# Substitutions in a minibinder for a thiamine phosphate synthase/TenI protein

The target is a thiamine phosphate synthase/TenI domain-containing protein from Vibrionaceae, possibly just one domain of it. Its binding site consists mostly of loops and strands, which a helical minibinder of 69 residues is modelled against.

Target sequence: MSQLPRKYAITGNEEELDTIIKMLEKNRANEMCQIRAKTHSLTSLKQILGPKLSGIVLINSSSYDGSQLGPFHGVHLTSKDAQDNALIQDIKKAGARYIAASCHNQAELEIANRIKCDFVTLSPVHIASCHPEAATIGWQGFSKLAKFAIMPVFALGGVGADDLTTAQQHGAYGVAGVSNFWQ

Starting binder: MKEEFNKYFLKLLKDPNDKEAKEKAIEIFKKHGKYFTKQEVVGFEEAMIHNDSDDPELIKLFKEWLAKQ

Computed backbone of the complex, before any changes:
């Protein structure tokens, strides 16, 4: 089946791999997630997390070290790494089933279109209260931007799993989140 | 106290190497964290991710706080 899951759980850059193991054990029902452990290489993550994976699991591109991706299914590119064509080709040769990217505006969505990402996150839908200068796209802005994407778009930023219907009404394929998705 | 936390947290988002801002933000959150909501703390995590400035110590602190709620 080629059906992409509608919920995308993201870790928040875990330094301690034991914490990630506990998160993975708690959330066996999560069908898709990203492991953000930027201080750990893909080789290290495979050795420690490989036996514990279930569902579709991507690493952050910051962990990619040139080795084969298995048992991980793909790589979530940072906005910077989405501009690195040589890196992306190497990741594909390493066996990536999924390539995703973080997008915040039309230009980044156009980059994701050009490299043909399998899905993207589009953030932030809602502004964090501590970041009053951040440009929020809101649901209307999300709708306008999502039209530029040629792949599934996950809404991220101030949204929870319960917002799936609302997100879909505004053009999202699904929803993504951090700690609130691992409960 | 939320305004003071926000001041230093925003500085840290702009400059992840700002050690004073990091120390102040951690201190304030440890002392006054009970006045934040779950939504606000998740928002702090998301802001760090959006800015590619996620500090492992702060992320751990936020996750520990969230686990107690």
């Amino acid at each position: 089946m080629s059906q992409l899951p509608r919920k995308y759980a993201i870790t928040g850059n875990e330094e301690e791999l034991d914490t990630i193991i506990k998160m993975l054990e708690k959330n066996r029902a999560n069908e898709m997630c990203q492991i953000r452990a930027k201080t750990h290489s893909l080789t290290s993550l495979k050795q420690i997390l490989g036996p514990k994976l279930s569902g579709i699991v991507l690493i952050n591109s910051s962990s990619y070290d040139g080795s084969q991706l298995g048992p991980f299914h793909g790589v979530h590119l940072t906005s910077k790494d989405a501009q690195d064509n040589a890196l992306i080709q190497d990741i594909k040769k390493a066996g990536a089933r999924y390539i995703a990217a973080s997008c915040h505006n039309q230009a980044e969505l156009e980059i994701a279109n050009r490299i043909k990402c399998d899905f993207v996150t589009l953030s932030p839908v809602h502004i964090a209260s501590c970041h009053p200068e951040a440009a929020t796209i809101g649901w209307q802005g999300f709708s306008k931007l999502a039209k530029f994407a040629i792949m599934p778009v996950f809404a991220l930023g101030g949204v929870g799993a319960d917002d799936l219907t609302t997100a879909q009404q505004h053009g999202a394929y699904g929803v993504a989140g951090v700690s609130n998705f691992w409960q | 106290m939320k305004e003071e936390f926000n001041k230093y947290f925003l500085k840290l988002l702009k400059d992840p190497n700002d050690k004073e801002a990091k120390e102040k933000a951690i201190e304030i959150f440890k002392k006054h964290g009970k006045y934040f909501t779950k939504q606000e703390v998740v928002g702090f995590e998301e802001a760090m991710i959006h800015n590619d400035s996620d500090d492992p110590e702060l992320i751990k602190l936020f996750k520990e706080w969230l686990a107690k709620q």

Every structure and binding effect here is computed, not measured. All substitutions are in the binder, and each mutant is compared with the parent sequence, the best design up to that point.

## 1. Leu13 and Glu46

Keep, cut or indifferent: leucine 13 to phenylalanine with glutamate 46 to asparagine? Indifferent; predicted binding is flat, so the parent sequence stays. The binder adopts a different pose, with Phe13 in helix 1 resting on the target's Pro124 and Ile127. In helix 3, Asn46 loses glutamate's hold on target Gly157 and Gly158. Gain and loss may cancel.

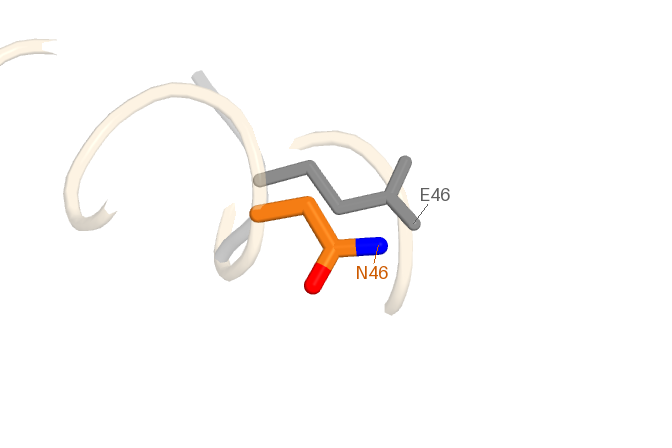
Glutamate 46 to asparagine, with the old binder overlaid on the new pose: old side chains are gray, new ones orange and target residues blue, though none is close enough to appear here. The close-ups each come from a single predicted structure, whose polar contacts are dashed; the text follows the consensus of the predictions, so the two can differ.

## 2. Asp52

Does the binder attach better after aspartate 52 to alanine? No, it is predicted to attach less well, and no reliable pose emerges. Asp52, in a loop, forms salt bridges with the target's Arg36 and Lys38. Alanine probably leaves those positive charges short of a polar partner.

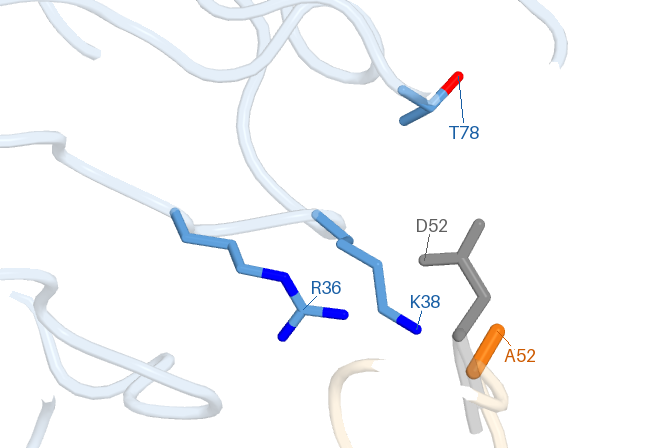
Aspartate 52 to alanine, beside target Arg36, Lys38 and Thr78.

## 3. Glu40 and Asp54

Up, down or flat: where do glutamate 40 to lysine and aspartate 54 to arginine take binding? Down, in the prediction, with the placement uncertain. Glu40 only grazes the target, but Asp54, in the same loop as Asp52, also pairs with target Arg36 and Lys38. Repulsion from the new arginine is the likelier cause.

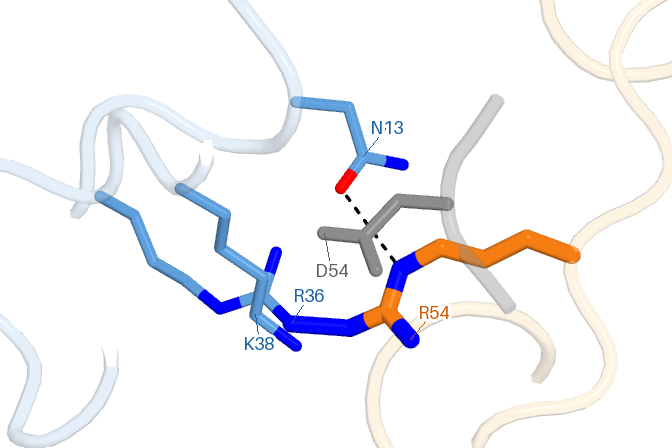
Aspartate 54 to arginine, near target Asn13, Arg36 and Lys38.

## 4. Leu10 and Asp54

What is the call on leucine 10 to methionine with aspartate 54 to glutamate? Cut; predicted binding worsens and the pose is unresolved. Leu10, in helix 1, originally leans on target His131. Glutamate preserves the charge at 54 but may be too long for the same salt bridges, although methionine could share the blame.

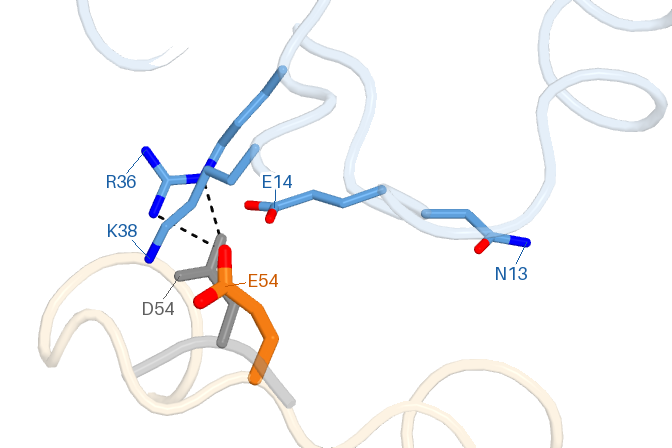
Aspartate 54 to glutamate, among target Asn13, Glu14, Arg36 and Lys38.

## 5. Ile49

Does isoleucine 49 to valine help the binder attach? Yes, it is predicted to attach better, and this becomes the parent sequence. Valine keeps isoleucine's contacts with target Arg36 and Val178. Nearby, the binder's Glu46 gains contact with target Leu156, while its His50 loses a hydrogen bond to target Ser123. The smaller side chain may let helix 3 settle more comfortably.

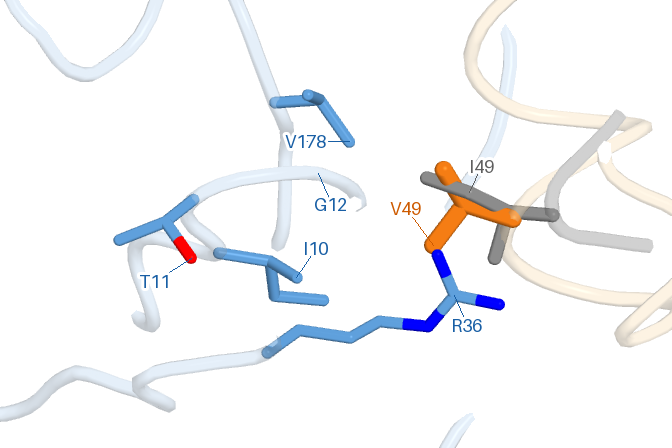
Isoleucine 49 to valine, with target Ile10, Gly12, Arg36 and Val178.

## 6. Asn6 and Glu45

Which way does binding move with asparagine 6 to threonine and glutamate 45 to histidine? Sharply down, the prediction says, leaving no dependable pose. In the parent, Asn6 in helix 1 touches target Cys130 and Pro132, while Glu45 in helix 3 lies against target Val178 and hydrogen-bonds to Ser179. Disturbing either patch could explain the drop.

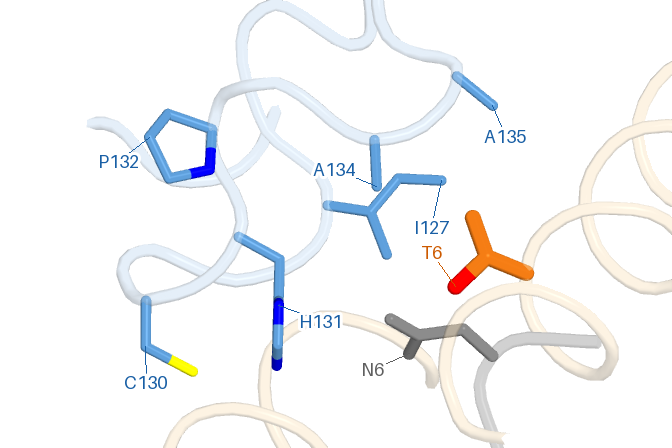
Asparagine 6 to threonine, near target Ile127, Cys130, His131 and Pro132.

## 7. Asp52

Keep, cut or indifferent: aspartate 52 to asparagine? Cut; modelled binding worsens. Asparagine still touches target Thr78, but trades the salt bridges for hydrogen bonds to target Arg36 and Asn60. The binder shifts, bringing helix 1 against target Ile127 while its Glu45 and Val49 leave target Val178. In this parent, the charge apparently helps hold the pose.

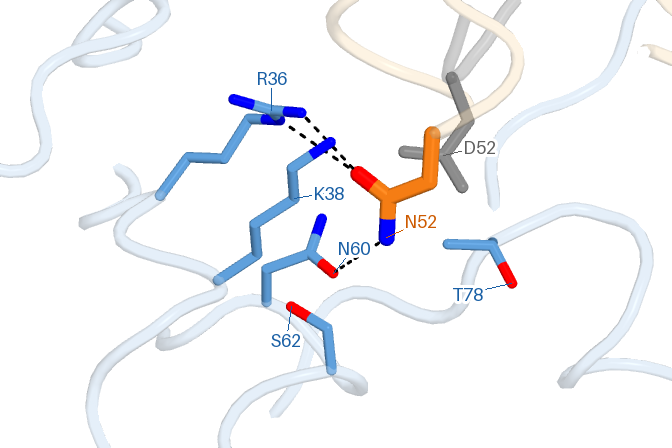
Aspartate 52 to asparagine, with target Arg36, Lys38, Asn60 and Thr78.

## 8. Asp52

Is attachment better after aspartate 52 to glutamine? No, it is predicted to be far weaker, with no credible placement. Like asparagine, glutamine cannot form the salt bridges to target Arg36 and Lys38. Its extra length may also spoil the substitute hydrogen bonds.

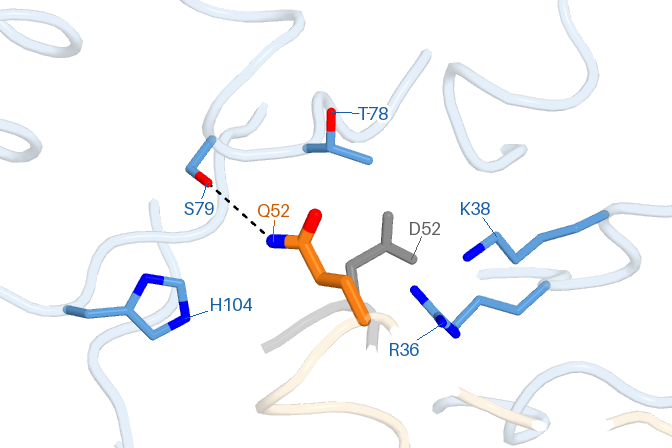
Aspartate 52 to glutamine, near target Arg36, Lys38, Thr78 and His104.

## 9. Asn6 and Glu45

Up, down or flat for asparagine 6 to glutamate with glutamate 45 to tyrosine? Far down in predicted binding, and the pose is undetermined. A ring again replaces the carboxylate that hydrogen-bonds to target Ser179, and may not fit there. Because position 6 changes too, the effects cannot be separated.

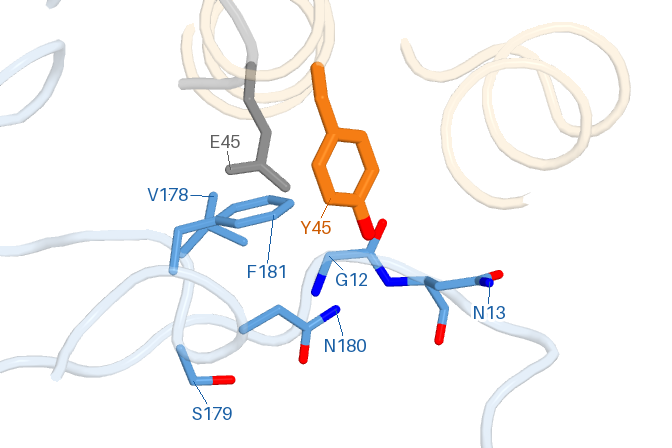
Glutamate 45 to tyrosine, beside target Asn13, Val178, Ser179 and Asn180.

## 10. Glu45 and Asp54

What is the call on glutamate 45 to glycine with aspartate 54 to tyrosine? Cut; predicted binding worsens greatly, and no firm pose remains. Glycine removes the side chain that reaches target Val178 and Ser179 and may loosen helix 3. Tyrosine cannot replace the salt bridge to target Arg36.

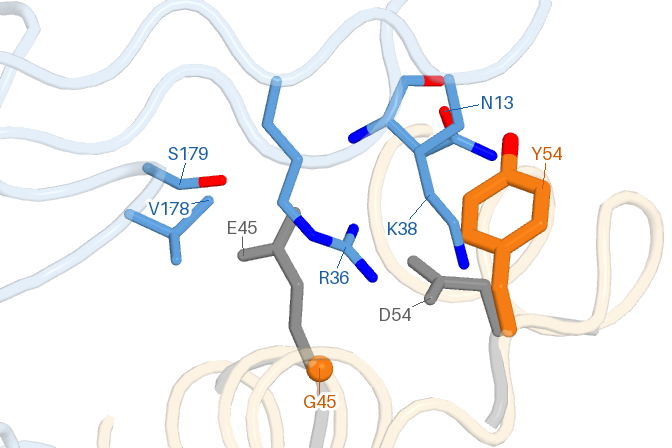
Aspartate 54 to tyrosine and glutamate 45 to glycine, overlaid on the parent's pose with target Asn13, Arg36, Lys38, Val178 and Ser179.

## 11. Leu10 and Asp52

Do leucine 10 to tyrosine and aspartate 52 to valine improve attachment? No, it is expected to be much poorer, and the binder cannot be placed reliably. Tyrosine may crowd target Ala128 and Cys130, where leucine sits, while valine offers nothing polar to target Arg36 and Lys38.

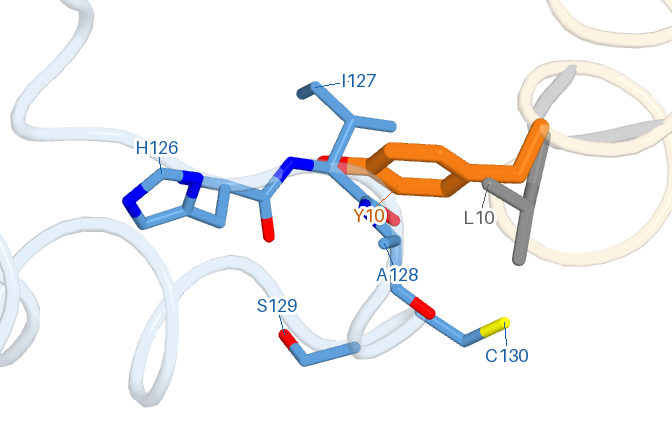
Leucine 10 to tyrosine, overlaid on the parent's pose beside target residues His126 to Cys130.

## 12. Leu66

Which way does leucine 66 to tyrosine move binding? Steeply down, by prediction, with no trustworthy pose. Leu66, in helix 4, only brushes target Ser179, so its contacts do not explain the loss. The larger ring might upset the binder's own packing.

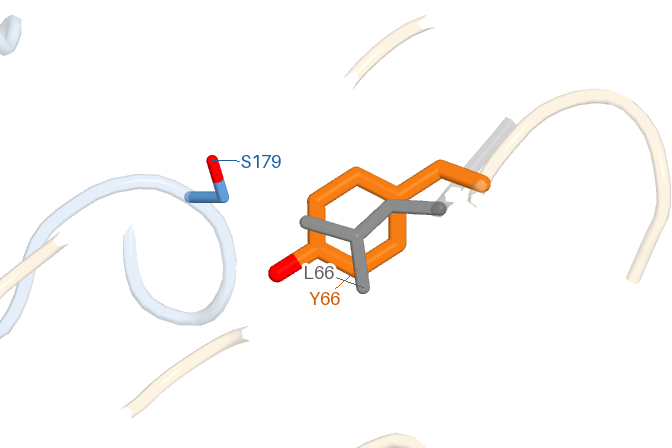
Leucine 66 to tyrosine, overlaid on the parent's pose near target Ser179.

## 13. Met48

Keep, cut or indifferent: methionine 48 to leucine? Cut; computed binding worsens. Neither side chain, in helix 3, consistently touches the target. The binder's Glu46 loses target Leu156 and its His50 regains the bond to target Ser123, reversing the changes that came with Val49. The effect is presumably indirect.

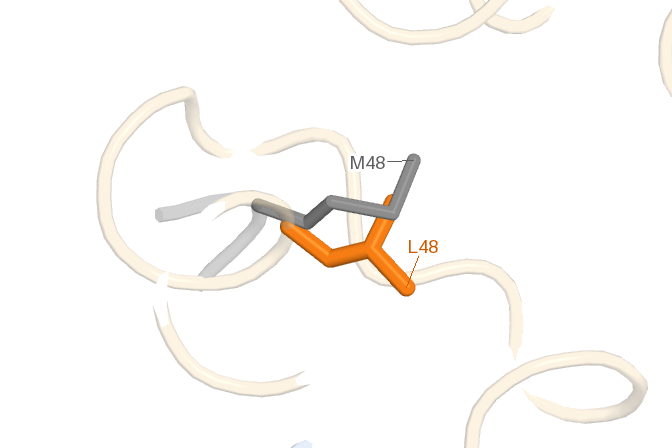
Methionine 48 to leucine, with no target residue close enough to show.

## 14. Leu10 and Glu46

Does the binder attach better with leucine 10 to valine and glutamate 46 to aspartate? Yes, far better in the prediction, and both enter the parent sequence. Valine withdraws from target Ala128 and Cys130, just skimming Ser129. Aspartate keeps the contacts with target Leu156 and Gly157 and the hydrogen bonds to the backbone of Gly158 and Val178. A shorter acid may make those bonds with less strain, but neither substitution is tested alone.

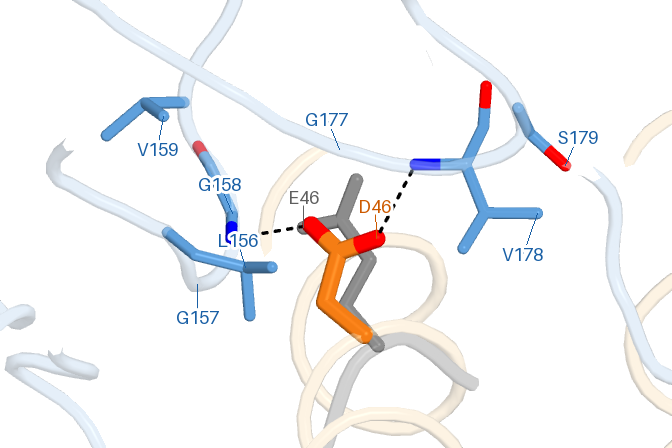
Glutamate 46 to aspartate, among target Leu156, Gly157, Gly158 and Val178.

## 15. Glu40 and Glu45

Up, down or flat for glutamate 40 to lysine with glutamate 45 to leucine? Down, as modelled. Lysine removes a like-charge pairing with target Glu133 but makes only glancing contacts. Leucine loses the packing on target Val178 and the hydrogen bonds to Ser179, which probably outweighs any relief.

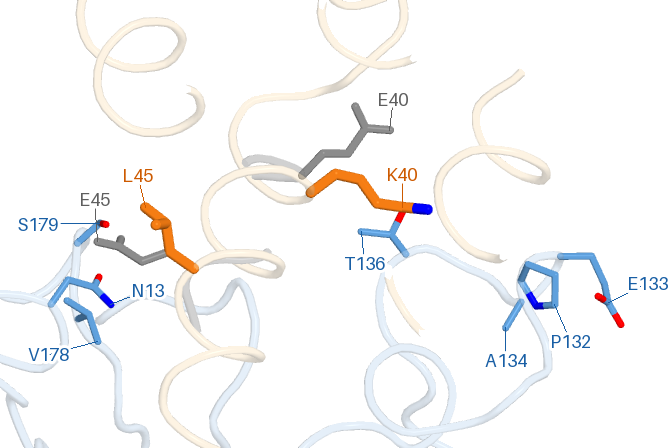
Glutamate 40 to lysine and glutamate 45 to leucine, with target Glu133, Ala134, Thr136, Val178 and Ser179.

## 16. Gly43 and Asp52

What is the call on glycine 43 to tyrosine with aspartate 52 to asparagine? Keep; predicted binding improves, and both carry forward. Where glycine in helix 3 hardly reaches the target, tyrosine covers its Val125, Gly157 and Gly158. Asn52 replaces the salt bridges with hydrogen bonds to target Arg36 and Lys38, and touches Thr78. Since asparagine alone hurts an earlier parent, tyrosine may supply the gain, or the intervening substitutions may make asparagine acceptable.

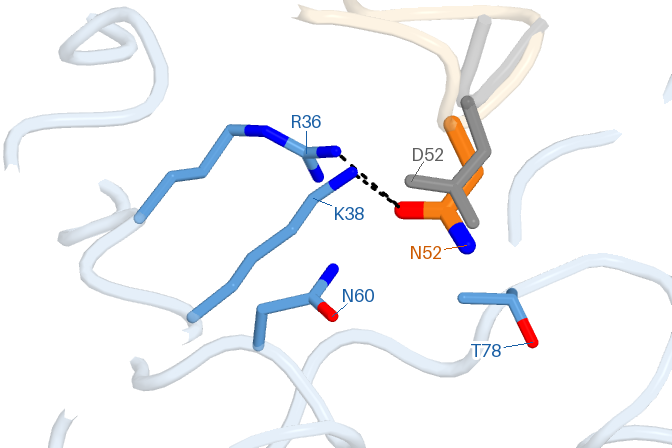
Aspartate 52 to asparagine, alongside target Arg36, Lys38, Asn60 and Thr78.

## What this target wants

Mutant 16 is the best design overall, with a confidently modelled interface and far better predicted binding than the start. It carries Val10, Tyr43, Asp46, Val49 and Asn52.

Final binder: MKEEFNKYFVKLLKDPNDKEAKEKAIEIFKKHGKYFTKQEVVYFEDAMVHNNSDDPELIKLFKEWLAKQ

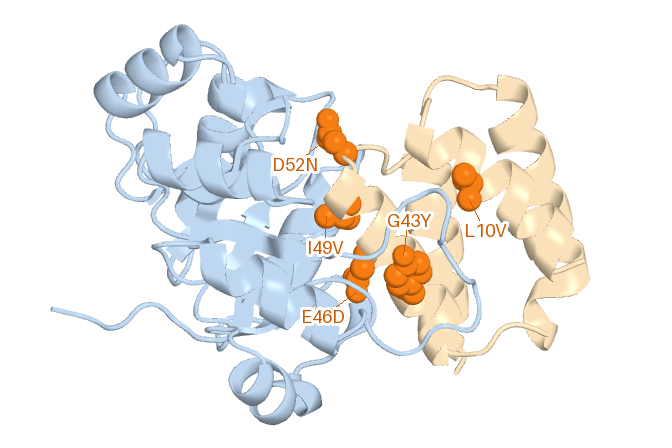
The final complex, with the target pale blue, the binder pale orange and the substituted side chains as orange spheres.

The predictions favor an interface built on binder helix 3 and the loop after it. They favor glutamate at 45 for target Ser179, aspartate at 46 for the backbone of target Gly158 and Val178, and a compact valine at 49 against target Ile10, Arg36 and Val178. Tyr43 adds broad contact and Val10 meets target Ile127, though each arrives with another substitution. His50, never varied, nestles among target strand residues and hydrogen-bonds to His104.

Facing target Arg36 and Lys38, the predictions favor short polar side chains: aspartate at 54, and aspartate or, in the final context, asparagine at 52. They disfavor longer or nonpolar residues at 52, and every mutant that replaces Asn6, Glu45 or Asp54, always alongside another change. Met48 and Leu66 also look best left alone, despite hardly touching the target.